# Substitutions in a minibinder against a bacterial thioesterase domain-containing protein

Target sequence: MQAKTDHDVYELPVSLTEADIDELDHVNNTVYLRWVQEAAIAHWRHTASVRQQAEIVWVVLRHEIDYKRPARLGDDVKARTWVGTATTHAFDRHTEIRRAADDRLLARARTVWCPIDLETGRPMKVDDDVRRRFSVSEAPRTSP

Starting binder: RRIVRVDVYREADDLLKLEVTFDDGSIQFFDILFRPGNKKPRKIIRWVLREFLGQDADPKFVN

In silico complex, binder last:
Amino acid sequence: MQAKTDHDVYELPVSLTEADIDELDHVNNTVYLRWVQEAAIAHWRHTASVRQQAEIVWVVLRHEIDYKRPARLGDDVKARTWVGTATTHAFDRHTEIRRAADDRLLARARTVWCPIDLETGRPMKVDDDVRRRFSVSEAPRTSP
Amino acid sequence: RRIVRVDVYREADDLLKLEVTFDDGSIQFFDILFRPGNKKPRKIIRWVLREFLGQDADPKFVN
């Protein structure tokens, strides 16, 4: 039994329609990226303060997606997302796309988000309040 | 490689997708999440291009 959760985990259902299906009756791989992005945005909107949402712009620097199993039309799909580590200038977000009926992993993603100060247009530090709200871990520091 | 085109898609009120096309035919994407109702997305877009690609270009809004 885990004693406690290290991270703030956010879960939401995501939409799947016929427009998302390719010629092989599988969900197009680009749709998984849409779901990853929707989950990150929803988590930000739910958890960040009104001021943080007004003052911070986020830029995605990198997506890494492992496709494990296809989603198919008729599946109820959910996204489960959290921020694992935060560096001075980035959130390292993890997202799992899962089938709701059996909780099987359909895709796993890592997304790097860089916060930008809206007024200056420059990368900003991820401040302590944001770190607390998202229950993030510090990136390991090298100690040879 | 040099930027030859920057297409901007507004995916939501608070979300832009940049599709950056280079002279070698390669394409790079950026997602930008900002406050809903932001009236000055061009400044942010040009900053992203300079910060992460070291270049500048006029973005073209597709929608």

All structures here are computed rather than measured, as is every verdict on whether binding strengthens, weakens or holds.

## The binder's pairing strand and its neighbours

Q: Step 1 makes D14N + L33F, in a loop and the third strand of the starting binder. What happens?

A: Predicted affinity is lower, so the start remains the baseline. There, binder Asp14 forms a salt bridge with target Arg45, while Leu33 pairs its backbone with target Trp58 and nestles among Ile41, Trp44 and Trp58. The variant cannot be placed reliably; lost charge or added bulk could be responsible.

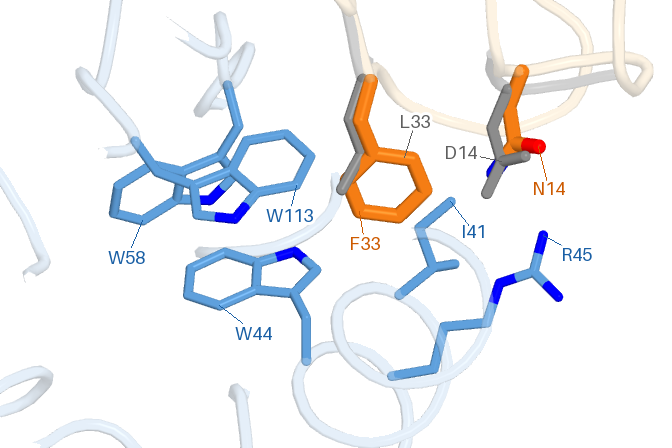
D14N + L33F near target Ile41, Trp44, Arg45 and Trp58, with old side chains gray, new ones orange and target residues blue. The close-ups each come from a single predicted structure, whose polar contacts are dashed; some don't hold up in repeat predictions, and the text doesn't count them.

Q: Step 2 tries L33R + R35Y, in that strand and the following loop. How does it fare?

A: It is rejected for lower predicted affinity, with no dependable pose. Binder Arg35 originally touches target Ala54. Putting a charge into Leu33's hydrophobic site is a plausible cause, though neither substitution is isolated.

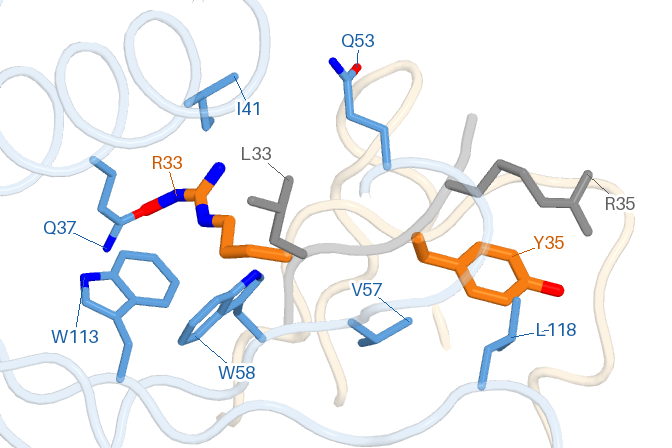
L33R + R35Y near target Ile41, Gln53 and Trp58.

Q: What does V48L, in the binder's helix, do in step 3?

A: It lowers predicted affinity and is dropped. Binder Val48 rests against target Val59, and with leucine the docking becomes uncertain. Both are hydrophobic, so size or shape probably matters.

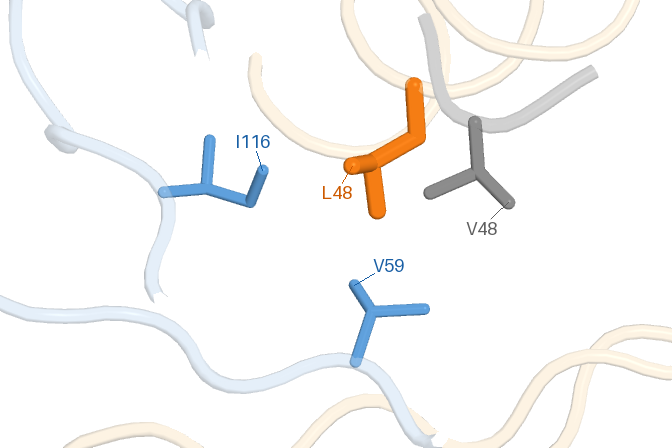
V48L beside target Val59 and Ile116.

Q: Step 4 combines I32P + L33F + F34Y + E51V across strand, loop and helix. What follows?

A: The baseline stays, as predicted affinity is lower. The original residues touch target Val59, the Trp58 patch, Val57 and Pro123, respectively; the variant has no trustworthy placement. Proline may distort the pairing strand, but any of these substitutions could contribute.

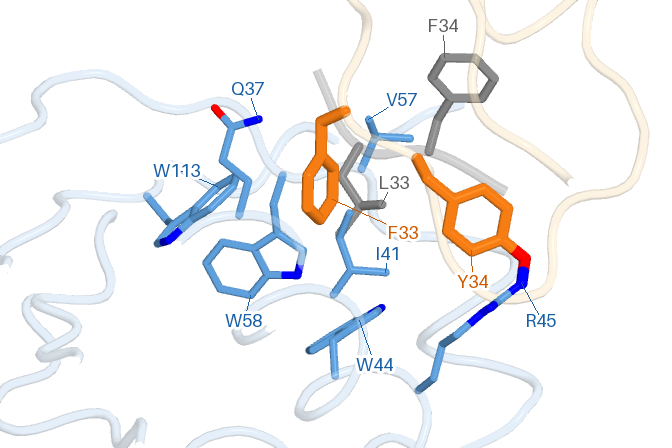
L33F + F34Y near target Ile41, Trp44, Val57 and Trp58.

Q: How does the helix respond to V48E in step 5?

A: Predicted affinity falls, and valine stays. The pose is uncertain, but glutamate would presumably bring a charge against hydrophobic target Val59. Together with V48L, this suggests a preference for a compact, nonpolar side chain.

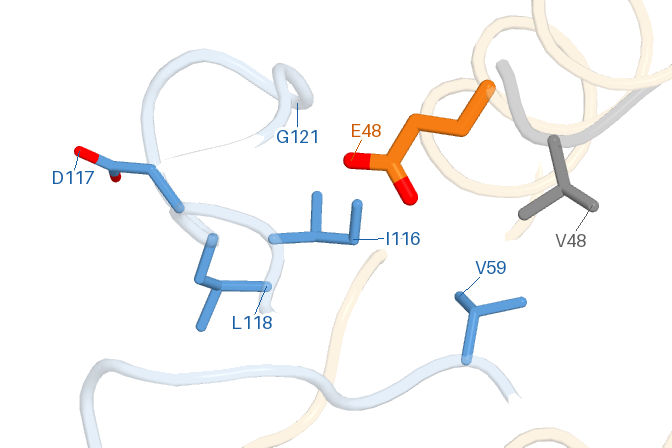
V48E laid onto the earlier design's pose, near target Val59 and Ile116.

Q: Step 6 makes L15A + D31K in the second and third strands. What is the effect?

A: Lower predicted affinity rules the pair out. Binder Leu15 normally contacts target Gln37 and Ile41, while binder Asp31 hydrogen-bonds to target Gln37 and His63 and pairs backbones with Val60. No reliable complex emerges; alanine may lose packing, or lysine may upset the polar contacts.

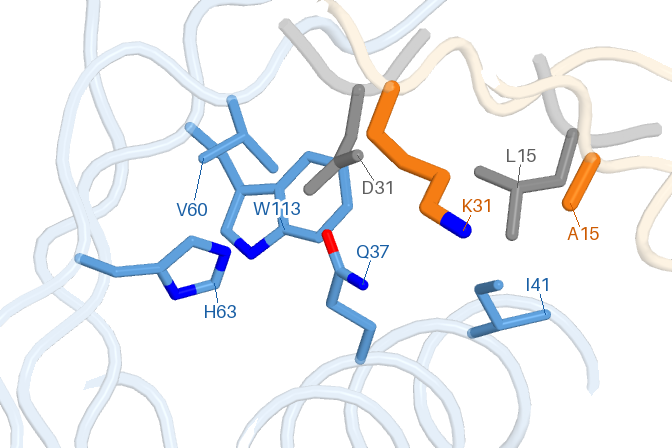
L15A + D31K near target Gln37, Ile41, Val60 and His63.

## The binder's loops

Q: In step 7, what does D14L do alone?

A: Predicted affinity is lower, so aspartate stays. Leucine cannot form the salt bridge to target Arg45, and the binder's placement becomes doubtful. As step 1 also hints, the negative charge seems to matter.

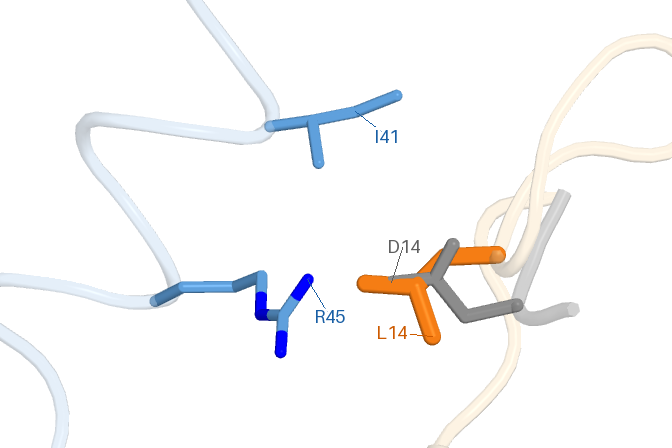
D14L beside target Ile41 and Arg45.

Q: Step 8 introduces R35W. How does it compare?

A: Predicted affinity is about the same, and the baseline stands. Tryptophan retains arginine's contact with target Ala54 and adds Gln53, while binder Trp47 reaches target Thr120. The extra contacts bring no evident benefit.

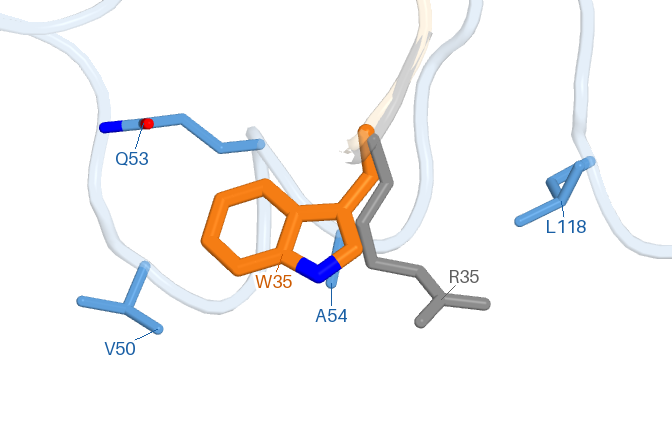
R35W near target Gln53 and Ala54.

Q: And R35P, in step 9?

A: Predicted affinity is far higher, making this the baseline. Proline touches target Ile56 and Leu118 as well as Ala54. Binder Trp47 again reaches target Thr120, but that also happens with R35W. More likely, the compact ring fits this nonpolar patch and stiffens the loop.

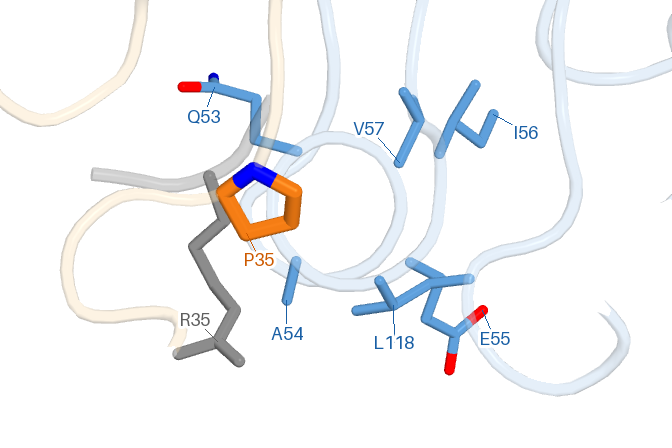
R35P near target Ala54, Ile56 and Leu118.

## Along the strands and across to the helix

Q: Step 10 places Q28R in the third strand. What results?

A: Higher predicted affinity carries it forward. Glutamine has no persistent target contact, whereas arginine hydrogen-bonds to the backbone of target Leu61. Its longer reach may explain the gain in this background.

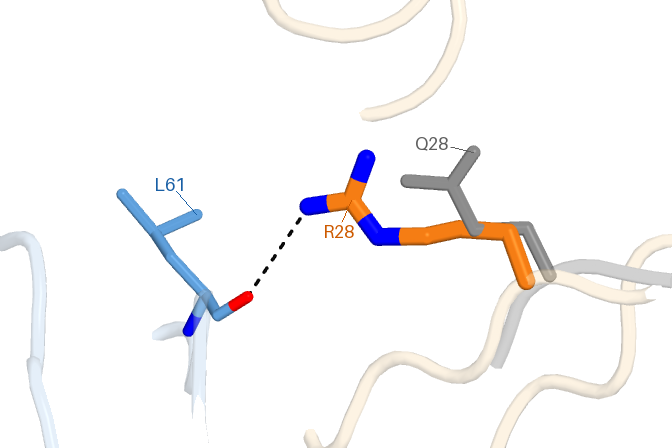
Q28R beside target Leu61.

Q: Step 11 spreads D7N + K17L + D31S + W47D over all three strands and the helix. How does it fare?

A: Predicted affinity rises, and all four join the baseline. Binder positions 7 and 17 have no lasting target contact before or after. Ser31 preserves aspartate's hydrogen bonds to target Gln37 and Val60. Binder Asp47 keeps tryptophan's contact with target Gly121 but loses Thr120, and binder Pro35 gains target Val57. These contacts do not clearly explain the improvement.

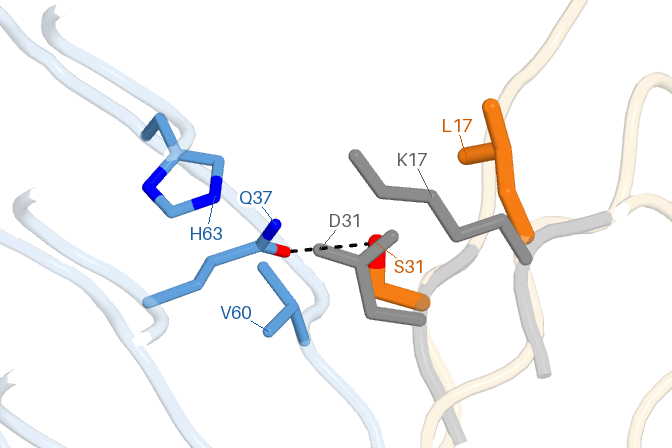
D31S + K17L with target Gln37, Val60 and His63.

Q: What comes of R28L + I32W, both in the third strand, in step 12?

A: Predicted affinity is far lower, and both are discarded. In the baseline, binder Arg28 now only grazes target Leu61, while binder Ile32 lies against target Val59. The variant finds no convincing pose. Tryptophan may crowd the strand pairing, although it is not tested alone.

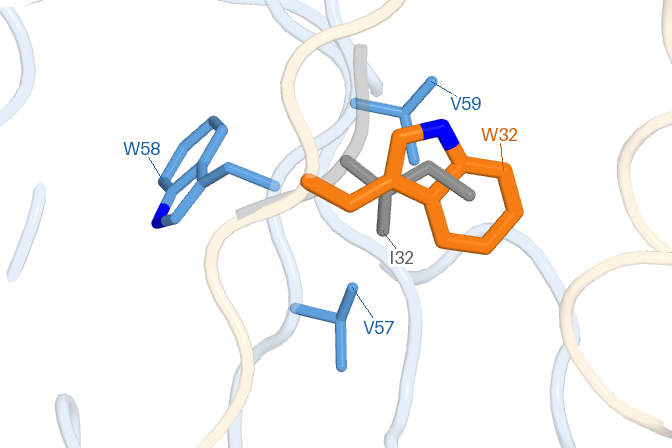
I32W near target Val57, Trp58 and Val59.

Q: Step 13 tries the loop substitutions P35A + P59F. What happens?

A: The prolines stay, because predicted affinity drops. Binder Ala35 retains target Ala54 but loses Val57 and Leu118, and binder Val48 loses target Val59. New contacts, from binder Phe34 to target Val57 and binder Lys43 to the target backbone at Leu118 and Glu119, apparently fail to compensate. Binder position 59 makes no steady contact either way, though it could affect the fold.

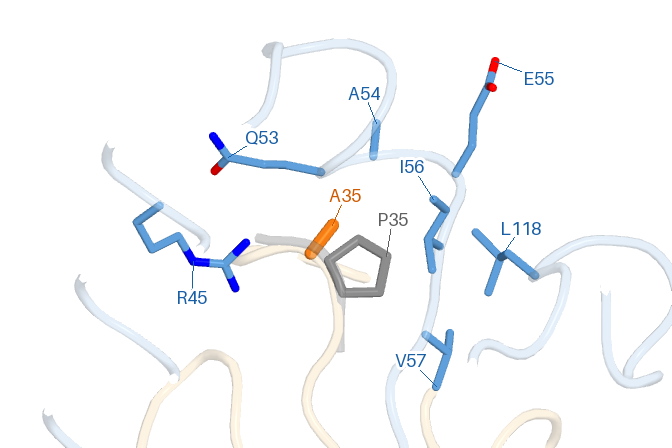
P35A near target Ala54, Val57 and Leu118.

Q: Step 14 removes a helix charge with E51Q. What is the effect?

A: Predicted affinity hardly moves, and the baseline is kept. Both side chains touch target Pro123, suggesting that this contact needs no charge. Binder Lys43 gains a hydrogen bond to target Glu119's backbone, while binder Pro35 loses target Val57.

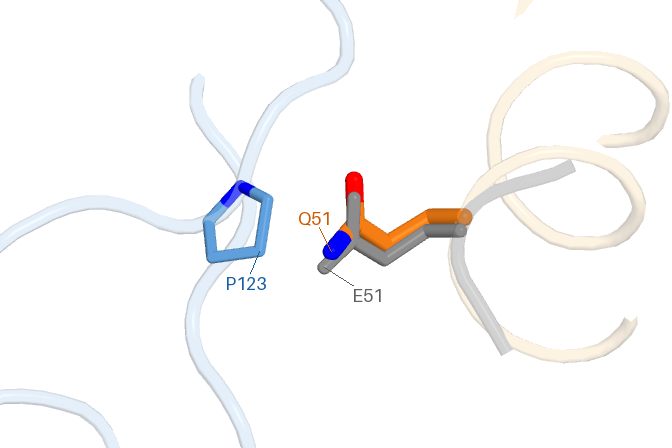
E51Q beside target Pro123.

Q: How does R28Y + F34A, in the third strand and the next loop, perform in step 15?

A: With similar predicted affinity, it is not adopted. Binder Tyr28 loses the faint contact with target Leu61. Binder Ala34 keeps the hydrogen bond to target Arg45, which uses the binder's backbone and needs no ring. New hydrogen bonds, from binder Asp13 to target Arg45 and binder Lys43 to target Leu118 and Glu119, may offset any losses.

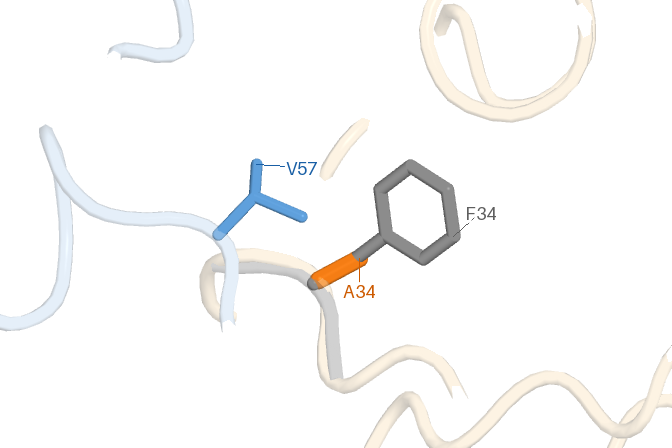
F34A beside target Val57.

Q: Step 16 combines L15K + F34Y + K43R + I44M across strand, loop and helix. What follows?

A: Much lower predicted affinity excludes the set. Binder position 15 still touches target Gln37 and Ile41, and position 44 still meets target Val57 and Leu118. Binder Tyr34 trades the bond to target Arg45 for contact with Val57, which binder Pro35 loses, and Arg43 bonds to target Glu119's backbone. These shifts hardly explain so large a drop; lysine's charge beside target Ile41 is one possible cause.

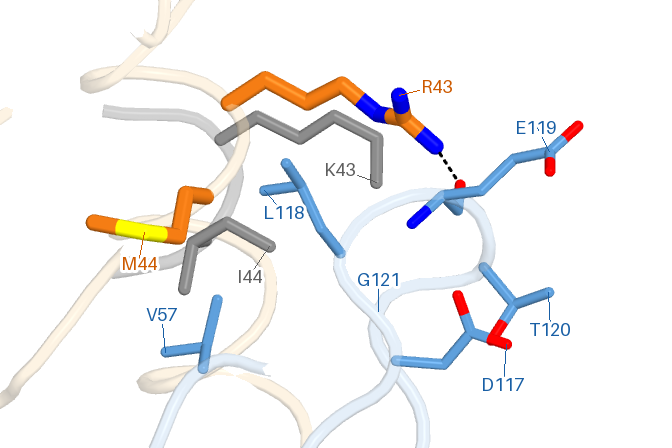
K43R + I44M near target Val57, Leu118 and Glu119.

Q: What does shortening a strand side chain with I32V do in step 17?

A: It leaves predicted affinity essentially unchanged, and isoleucine stays. Valine still meets target Val59, and binder Glu51 gains a salt bridge with target Arg122. Either β-branched side chain seems to suit the strand.

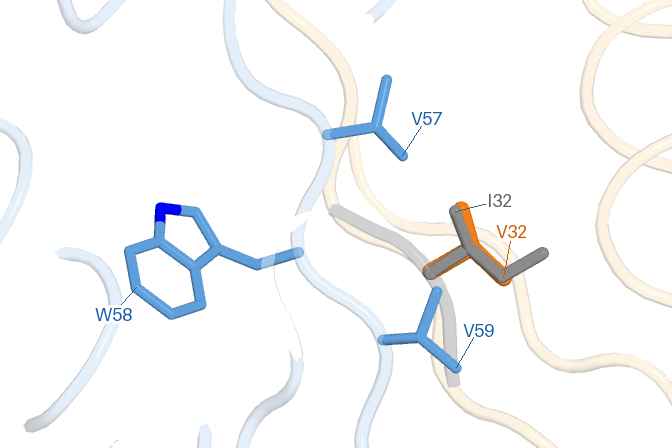
I32V near target Val57, Trp58 and Val59.

Q: Step 18 makes N38Y + K43R, in the loop and helix. How does it compare?

A: Predicted affinity is higher, and both are kept. Binder Tyr38 settles against target Leu118, which asparagine only brushes. Binder Arg43 loses lysine's fleeting contacts with target Glu119, Thr120 and Gly121. Meanwhile binder Glu51 bridges to target Arg122, and binder Pro35 loses target Val57. The aromatic packing plausibly helps, but neither substitution is isolated.

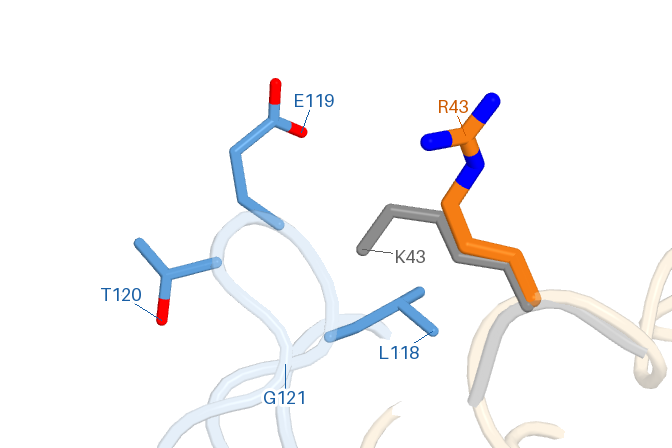
K43R near target Leu118, Glu119, Thr120 and Gly121.

## The whole interface

The best design carries D7N + K17L + Q28R + D31S + R35P + N38Y + K43R + W47D. Its interface is confidently modelled, and its predicted affinity is far higher than the start's.

Final binder: RRIVRVNVYREADDLLLLEVTFDDGSIRFFSILFPPGYKKPRRIIRDVLREFLGQDADPKFVN

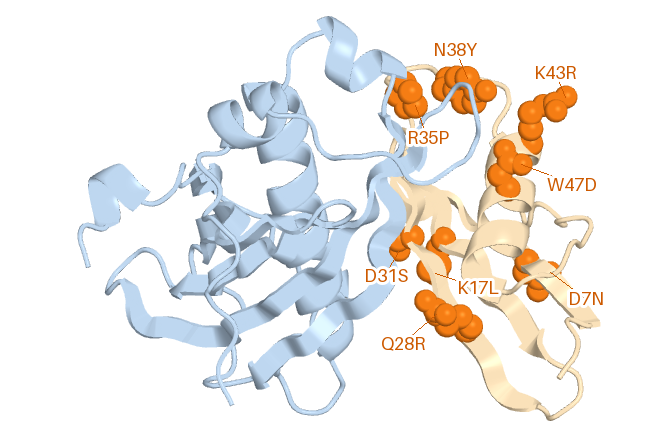
The final complex, with the target pale blue, the binder pale orange and side chains that differ from the start as orange spheres.

The predictions favor a binder strand whose positions 31 and 33 pair backbones with target Val60 and Trp58. Serine or aspartate at 31 can hydrogen-bond to target Gln37. Around this strand they favor modest hydrophobic side chains: leucines at 15 and 33 against target Ile41, and isoleucine or valine at 32 with valine at 48 against target Val59. Binder Phe52 covers target Leu61, Cys114 and Ile116.

At the edges, they favor aspartate at binder position 14 facing target Arg45 and, most clearly, proline at 35 beside target Ala54. Arginine at 28 helps when introduced but later appears replaceable. Tyr38, accompanied by Arg43, joins binder Ile44 against target Leu118.

They argue against removing the charge at 14 and against enlarging or charging position 48. Less certainly, since these come only in combinations, they disfavor proline or tryptophan at 32, phenylalanine or arginine at 33, and alanine or lysine at 15.